# Substitutions in a nanobody facing a DUF3081 family protein

The target, a DUF3081 family protein from Shewanella, poses a mixed chemical problem. Its binding site combines acidic side chains, which call for positive charge or hydrogen-bonding partners, with a greasy patch that calls for nonpolar ones. Between them runs a polar loop rich in backbone groups and aromatic rings. A good binder must satisfy all three at once. No laboratory measurement entered this account: the structures and the effects on binding are all computational predictions.

Target sequence: MNHAINMTQALRVYALVIDKGTKAQDSQQANTQQLNTESDDNSYCYEEMLAWSDYDGYTAYLKYNQVTLTLLFHGKYLLDYPSDAKLAAFIQKLNKLANEVK

Starting nanobody sequence: QVQLVESGGGSVQAGGSLRLSCAASGTISKIKALGWFRQAPGKEREGVAALNVRTGNTYYADSVKGRFTVSLDNAKNTVYLQMNSLKPEDTALYYCAAGYLAFGGDFEPELYNYWGQGTQVTVSA

Here is the predicted structure of the unmutated complex.
Amino acid sequence: MNHAINMTQALRVYALVIDKGTKAQDSQQANTQQLNTESDDNSYCYEEMLAWSDYDGYTAYLKYNQVTLTLLFHGKYLLDYPSDAKLAAFIQKLNKLANEVK
Amino acid sequence: QVQLVESGGGSVQAGGSLRLSCAASGTISKIKALGWFRQAPGKEREGVAALNVRTGNTYYADSVKGRFTVSLDNAKNTVYLQMNSLKPEDTALYYCAAGYLAFGGDFEPELYNYWGQGTQVTVSA
Repeated sequence: MNHAINMTQALRVYALVIDKGTKAQDSQQANTQQLNTESDDNSYCYEEMLAWSDYDGYTAYLKYNQVTLTLLFHGKYLLDYPSDAKLAAFIQKLNKLANEVK
Repeated sequence: QVQLVESGGGSVQAGGSLRLSCAASGTISKIKALGWFRQAPGKEREGVAALNVRTGNTYYADSVKGRFTVSLDNAKNTVYLQMNSLKPEDTALYYCAAGYLAFGGDFEPELYNYWGQGTQVTVSA
């Protein structure tokens, strides 16, 4: 299975979620991390995709259904997923949302 | 939701100086990066200078280092580009851009979510 992430696509989805999403009060059960410590940098949720970043904007995150994509410097990324089926669903969701941006 | 309006462009002789301004308005609280790009006729748009709003760190293209300075006035929500020692090759349409992420040192246009309409800078020999 090809697990390659298209960085252009991921960045478009990140922007979509920040732009059109709502603050994660409706999605806070999905985060046990310290997102609560930076109110202006709180997570946003759009169509079940959760997005947030560190305070400085150097690391960005997308999360959907137990899959977390971490976006890093210079086009690098990390994936944390419980199964290949969940990762495939994440990639499909990412593609769907990216197409909404055009 | 974010509007960017550039000003300060014009014509100047080589060796001269100009200061560009970019006023940001709207829902700017989510913006973490402000940058300047330029595009000369027949060329691709290129990054010139960028500033991380949260850290204050600045980044410059090699072609402008030592000559251009980017700065931010938080009270006015305005980013500036001071351009000194201008050369004919600096002639271009200059765009202000704002982004939700500030991946340091990269001038990737995809990191910038809002763009101004541009201001023309023309440097004559």

Residues are numbered sequentially along each chain, not by an antibody scheme. On the target, the acids include D19 and D41, the greasy patch includes L11, L71, L72 and F73, and the loop runs from D54 to T59, with H74 nearby. The nanobody meets them with its three variable loops, CDR1, CDR2 and CDR3. Each mutant below was compared with the reference, meaning the best design up to that point, which at first is the starting nanobody.

1. The first mutant, K32Q + A102P, ranked about level with the reference, which stayed in place. In CDR1, K32 formed a salt bridge with target D41 and hydrogen bonds to S53 and the backbone of D54; Q32 made only slight contact with the target. In CDR3, proline cannot donate a backbone hydrogen bond, and the one between A102 and G57 disappeared, while the neighbouring F103 gained one to G57. The binder also shifted in the model, so the even result cannot be assigned to either substitution.

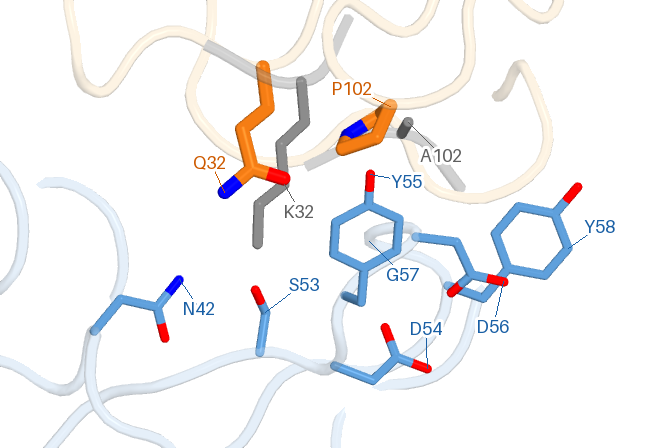
Close-up of K32Q + A102P near target residues S53, D54 and G57, with the old side chains gray, the new ones orange and the target's residues blue. Dashes in these pictures mark polar contacts in a single prediction; the description keeps to bonds found in a majority of the models.

2. The mutant L101R was predicted to be highly damaging, ranking far lower than the reference, and was dropped. L101, in CDR3, had rested against Y14 and A60 of the target. With arginine there, the model gave no dependable placement, so the new contacts cannot be read. A likely reason is that a long, charged side chain suits these largely nonpolar surroundings poorly.

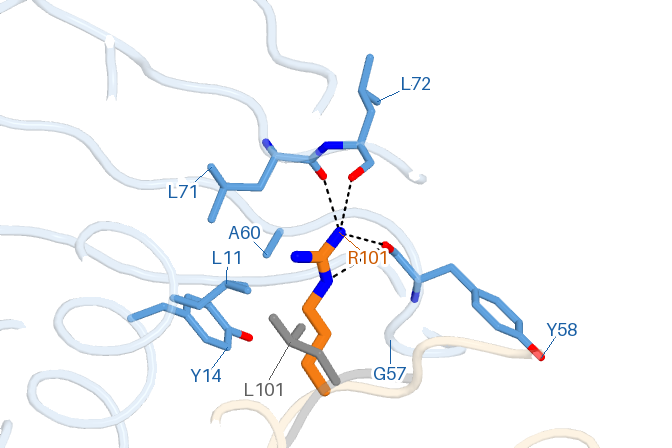
Close-up of L101R near target residues Y14 and A60.

3. The substitution Y114F was predicted to be tolerated: the mutant ranked about the same, and the reference was kept. The change removes one hydroxyl group near the end of CDR3. Y114 had used it to hydrogen-bond with target D19, whereas F114 only grazed that residue. The predicted ranking therefore seems to owe little to this particular hydrogen bond.

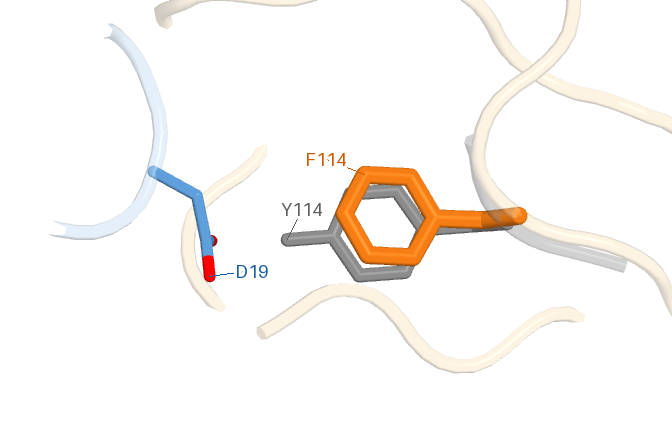
Close-up of Y114F beside target residue D19.

4. The mutant N57D ranked higher than the reference and replaced it, so D57 was carried forward. N57, in CDR2, had made only marginal contact with target Y58; D57 hydrogen-bonded to it. In CDR3, D106 gained packing against H74 and a hydrogen bond to that residue's backbone, while T55 lost its packing on D56. The new hydrogen bond to Y58 may account for part of the gain, though the changes elsewhere could also contribute.

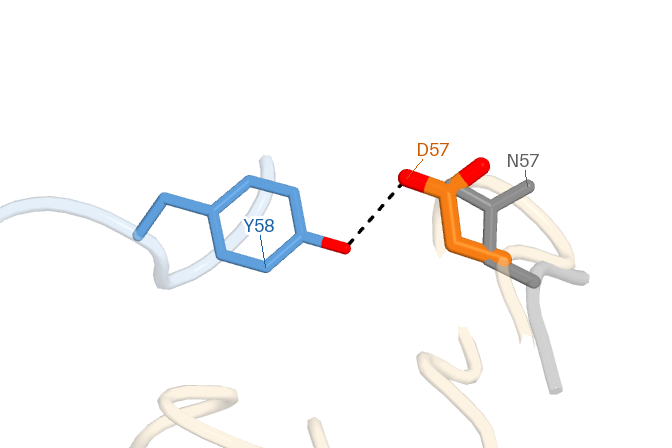
Close-up of N57D beside target residue Y58.

5. The double mutant Y100E + N113D ranked far lower, and the reference stayed. Y100, in CDR3, had packed on A15, I18 and D19 and hydrogen-bonded to D19; N113 had only brushed A15. No reliable placement was modelled for the mutant. Both substitutions add negative charge, and E100 would put it close to the acidic D19, so repulsion is a plausible cause. The pair was not separated, however.

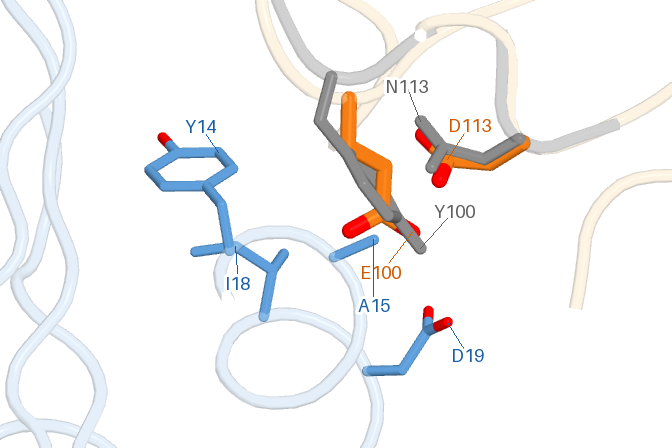
Close-up of Y100E + N113D near target residues A15, I18 and D19, with the variant laid onto the earlier design's pose.

6. The mutant N52S + L111I ranked higher and became the new reference, carrying S52 and I111 forward with D57. In CDR2, N52 had hydrogen-bonded to Y58 and to the backbone of D56; the shorter S52 kept only the bond to Y58. Its neighbour T55 gained packing on D56 and Y58 and a hydrogen bond to Y58. In CDR3, I111 still packed on L11, as L111 had. The improvement belongs to the pair, since neither substitution was tried alone.

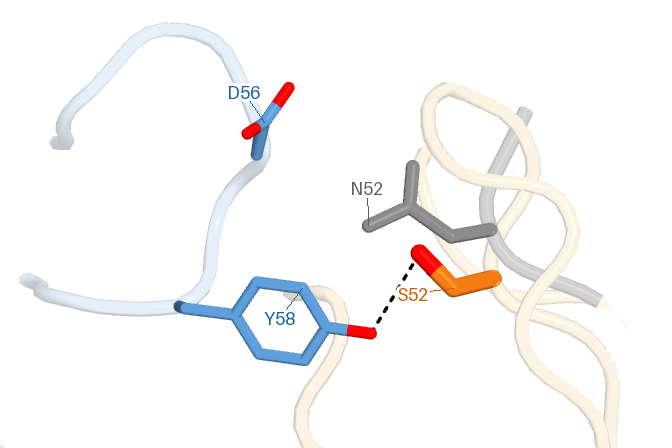
Close-up of N52S near target residues D56 and Y58.

7. The mutant F103Y ranked lower, leaving the reference unchanged. F103 sits in CDR3 against L11, Y58, L71, L72 and F73 of the target, and Y103 touched the same five residues. What changed was a hydroxyl group added among mostly nonpolar neighbours, with no new hydrogen bond to repay it, which may explain the predicted loss. Nearby, A102 no longer packed on G57, nor D106 on F73.

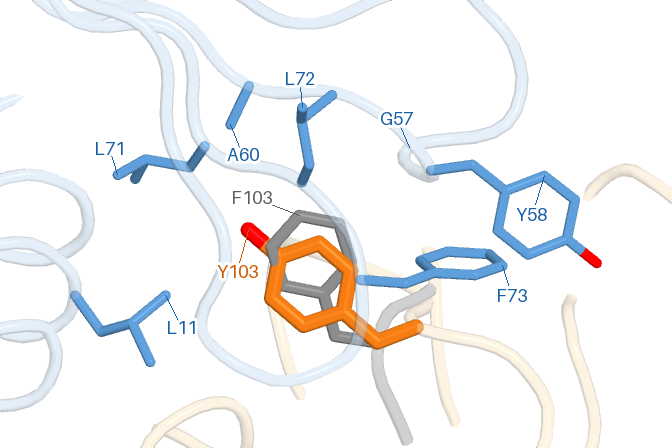
Close-up of F103Y near target residues L11, Y58, L71, L72 and F73.

8. The double mutant Y59F + Y100L was predicted to be damaging and was not adopted. Y59, in CDR2, had hydrogen-bonded to Y58 and packed on F73; F59 merely skimmed Y58. L100 still packed on A15 and I18 but lost both the packing and the hydrogen bond to D19. Each substitution removed a hydroxyl that had been hydrogen-bonding, a reasonable explanation for the drop, but their separate shares are unknown.

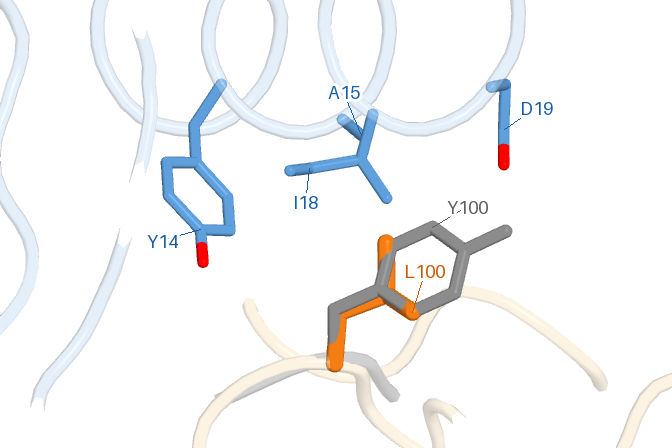
Close-up of Y100L near target residues A15, I18 and D19.

9. The mutant D106Y ranked far lower, so D106 was retained. In the reference, this CDR3 acid packed on F73 and H74 and hydrogen-bonded to both the side chain and the backbone of H74. Y106 turned to Y58 instead, packing on it and hydrogen-bonding to it, and left H74 altogether. Losing an acidic partner for the histidine probably cost more than the new aromatic contact returned. Some CDR1 and CDR2 hydrogen bonds vanished too.

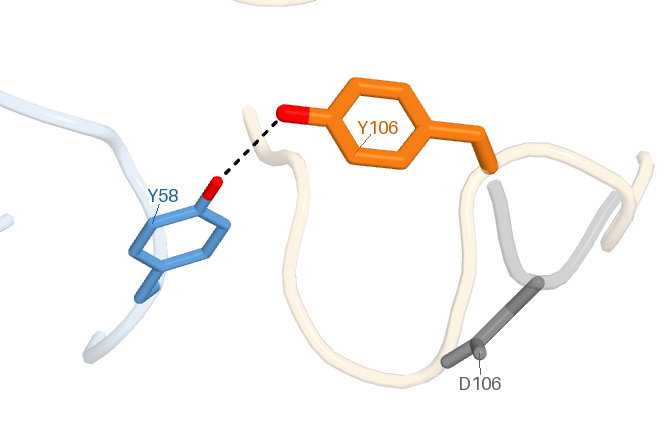
Close-up of D106Y near target residue Y58, with the old binder laid onto the new pose.

10. The mutant I111V was predicted to be advantageous: it ranked higher and became the reference, carrying V111 forward with S52 and D57. Valine is one carbon smaller than isoleucine, yet this CDR3 side chain still packed on target L11. Elsewhere, S52 and T55 lost their hydrogen bonds to Y58, while S52 gained packing on it. These contacts do not explain the gain; they show only that the smaller nonpolar side chain kept its main partner.

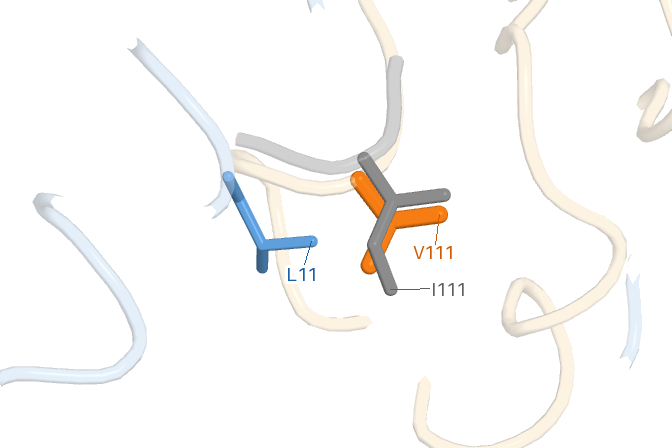
Close-up of I111V beside target residue L11.

11. The double mutant D57N + F103W ranked lower and was set aside. N57 kept the hydrogen bond to Y58 that D57 had made. W103 held all five of F103's packing partners and added a hydrogen bond to the backbone of Y58. Against that, the salt bridge between R54 and target D41 was lost, as was K32's hydrogen bond to the backbone of D54. The larger tryptophan may have disturbed its surroundings, but the return to N57 could also have contributed.

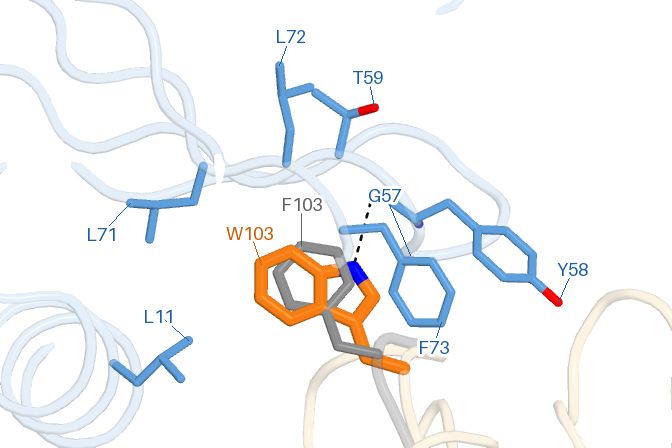
Close-up of F103W near target residues L11, Y58, L71, L72 and F73.

12. The mutant G105L ranked lower, and G105 stayed in the reference. This CDR3 glycine, which has no side chain, had scarcely met F73. L105 packed on both F73 and Y58, so local contact increased. At the same time K32 lost its salt bridge with D41, and Y59 its hydrogen bond to Y58. The added bulk may have gained greasy contact at the expense of polar contacts elsewhere.

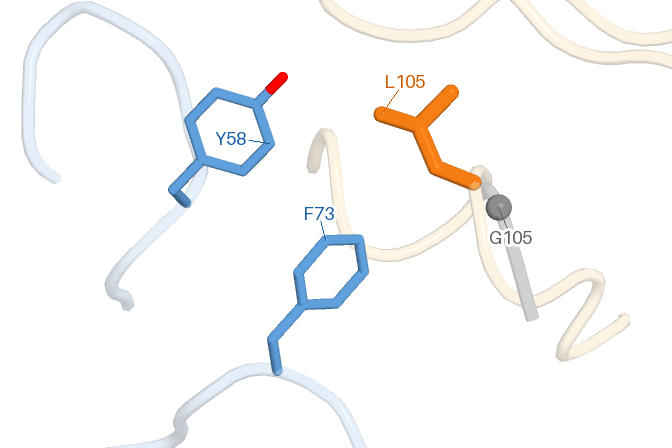
Close-up of G105L near target residues Y58 and F73.

13. The mutant T55I + Y100Q ranked below the reference, which was kept. In CDR2, I55 packed on D56 and Y58 just as T55 had. In CDR3, Q100 still packed on A15 and I18 and hydrogen-bonded to D19, but no longer packed on D19. Glutamine lacks tyrosine's aromatic ring, which could matter beside these residues, though T55I may share the blame.

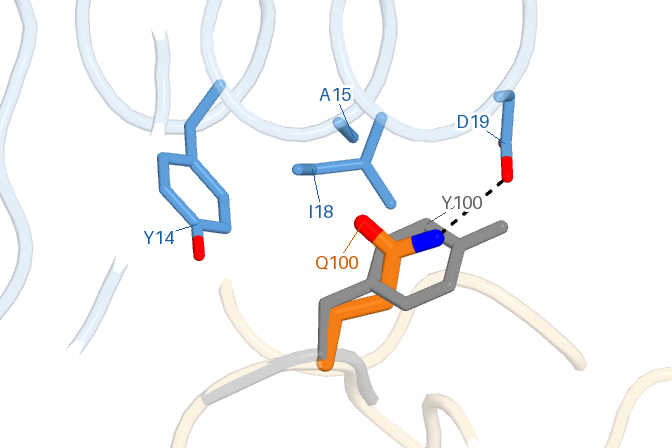
Close-up of Y100Q near target residues A15, I18 and D19.

14. The double mutant Y100F + E110F was predicted to be strongly damaging, ranking far lower, and was rejected. F100 kept tyrosine's packing on A15, I18 and D19 but lost the hydrogen bond to D19. F110 kept the packing of E110 on T8 and L11 but lost its salt bridge with target R12, as an uncharged side chain must. K32 and R54 also lost their salt bridges with D41. The fall fits a loss of polar and charged contacts, without showing which substitution drove it.

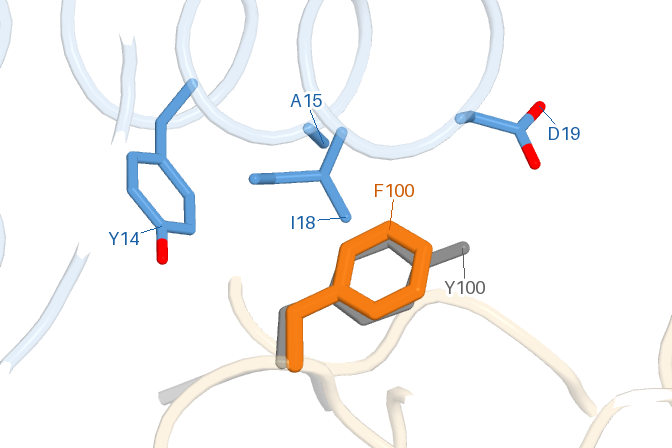
Close-up of Y100F near target residues A15, I18 and D19.

15. The mutant S29N ranked about level with the reference, and S29 was retained. In CDR1, S29 had packed on target D40; the larger N29 kept no steady contact with the target. The substitution was thus predicted to be tolerated, which suggests that this small contact at the edge of the interface carries little weight.

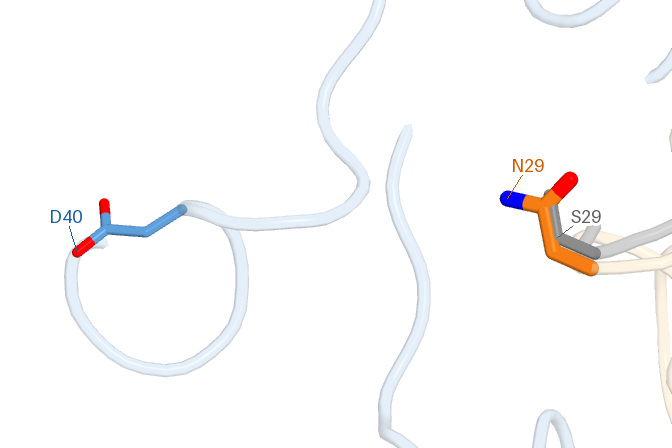
Close-up of S29N beside target residue D40.

16. The double mutant D57F + Y114W ranked far lower and was discarded. F57 cannot replace the side-chain hydrogen bond of D57 and made only glancing contact with Y58. W114 likewise lost the hydrogen bond to D19 and hardly met that residue. Since Y114F had been tolerated, loss of the D19 bond alone is an unlikely cause; the loss at position 57, the bulk of tryptophan, or both may be responsible.

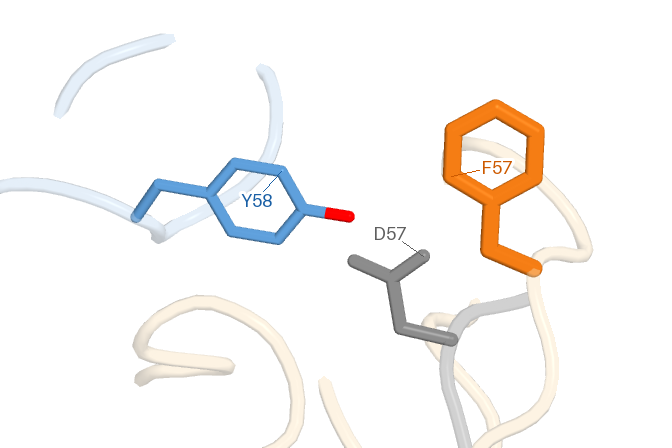
Close-up of D57F beside target residue Y58.

17. The mutant Y59R ranked far lower, leaving Y59 in the reference. This CDR2 tyrosine had hydrogen-bonded to Y58 and packed on F73. R59 kept neither contact and just reached H74. K32 also lost its salt bridge with D41, and A102 and D106 lost packing on G57 and F73. A charged, non-aromatic side chain appears to be a poor substitute for tyrosine beside these two aromatic residues.

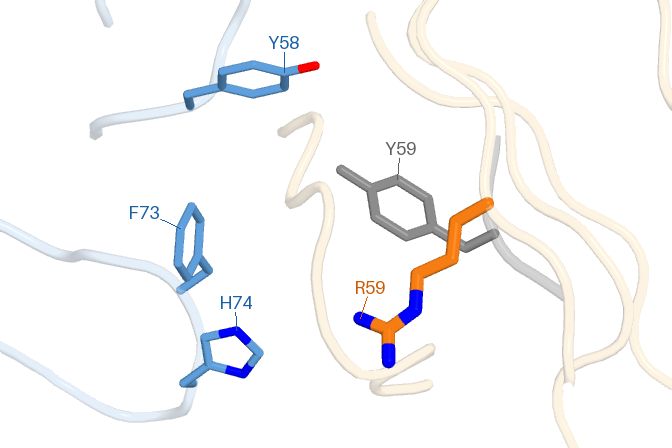
Close-up of Y59R near target residues Y58, F73 and H74.

18. The mutant D106Q was predicted to be highly damaging, and D106 was kept. Q106 still packed on F73 and H74 and still hydrogen-bonded to the backbone of H74, but the hydrogen bond to the H74 side chain was gone. Glutamine is longer than aspartate and carries no negative charge. Either difference may matter, and the size of the fall suggests that partial mimicry is not enough here.

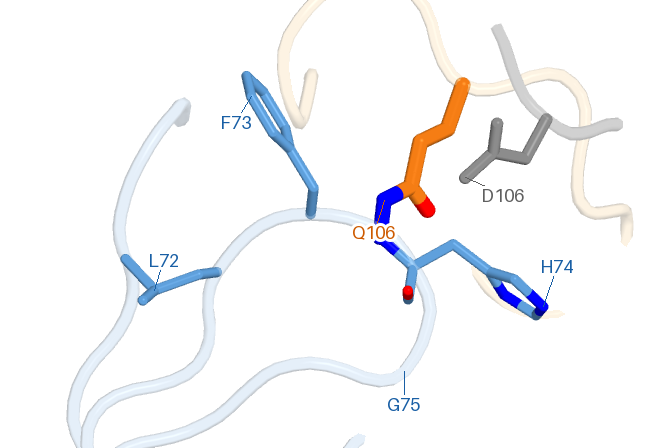
Close-up of D106Q near target residues F73 and H74.

19. The mutant L101I ranked far lower, and L101 was retained. Isoleucine has the same number of carbons as leucine and is just as nonpolar, and I101 still packed on Y14 and A60. Elsewhere, Y59 no longer packed on F73, nor D106 on H74, and K32 lost its hydrogen bond to the backbone of D54. The different branching of isoleucine may fit less well, but the direct contacts alone do not explain so large a drop.

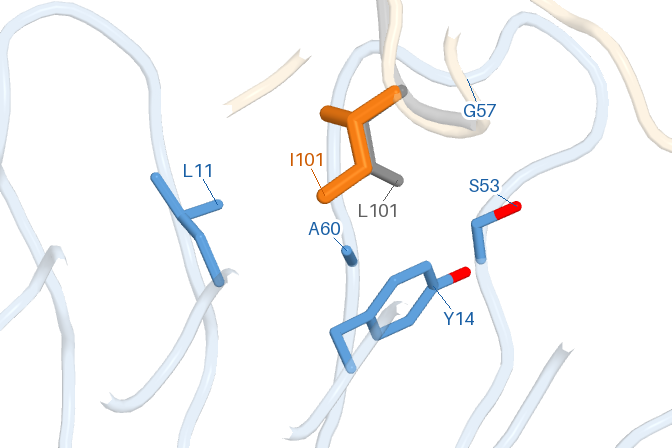
Close-up of L101I near target residues Y14 and A60.

The overall best was therefore the mutant from paragraph 10, which carries N52S + N57D + L111V relative to the start and ranked far higher than the starting nanobody.

Final nanobody sequence: QVQLVESGGGSVQAGGSLRLSCAASGTISKIKALGWFRQAPGKEREGVAALSVRTGDTYYADSVKGRFTVSLDNAKNTVYLQMNSLKPEDTALYYCAAGYLAFGGDFEPEVYNYWGQGTQVTVSA

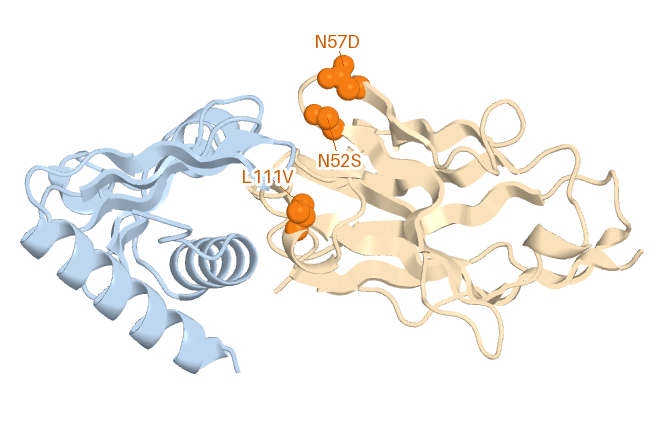
The whole final complex, with the target pale blue, the binder pale orange and the side chains that differ from the start shown as orange spheres.

What does this target want from a binder? The predictions favor a CDR3 that supplies most of the nonpolar contact. Position 101 favors leucine against Y14 and A60; both arginine and isoleucine fell far behind. Position 103 favors phenylalanine against the greasy patch: tyrosine ranked lower alone, and tryptophan did so alongside D57N. Position 111 favors a compact, branched nonpolar side chain against L11, with valine ahead of isoleucine.

Polar contacts need equal care. Position 106 favors aspartate beside H74, and neither tyrosine nor glutamine replaced it. Position 100 favors tyrosine, which combines an aromatic ring with a hydrogen bond to D19, although every alternative there was tested with a second substitution. Tyrosine also looks best at position 59, and aspartate at 57, where it hydrogen-bonds to Y58. Serine at 52 came in with a change at 111, so its own value is unproven.

Some contacts appear less critical. Losing the hydrogen bond from Y114 or the packing of S29 hardly altered the ranking. K32 and R54 both pair with the acidic D41, but K32 was replaced only together with A102P, without a clear change in rank, and R54 was never varied. The predictions advise against adding bulk at G105, positive charge at 101 or 59, and, more tentatively, negative charge near D19. They also teach a wider lesson: keeping the same contacts, or even adding one, did not guarantee a better rank.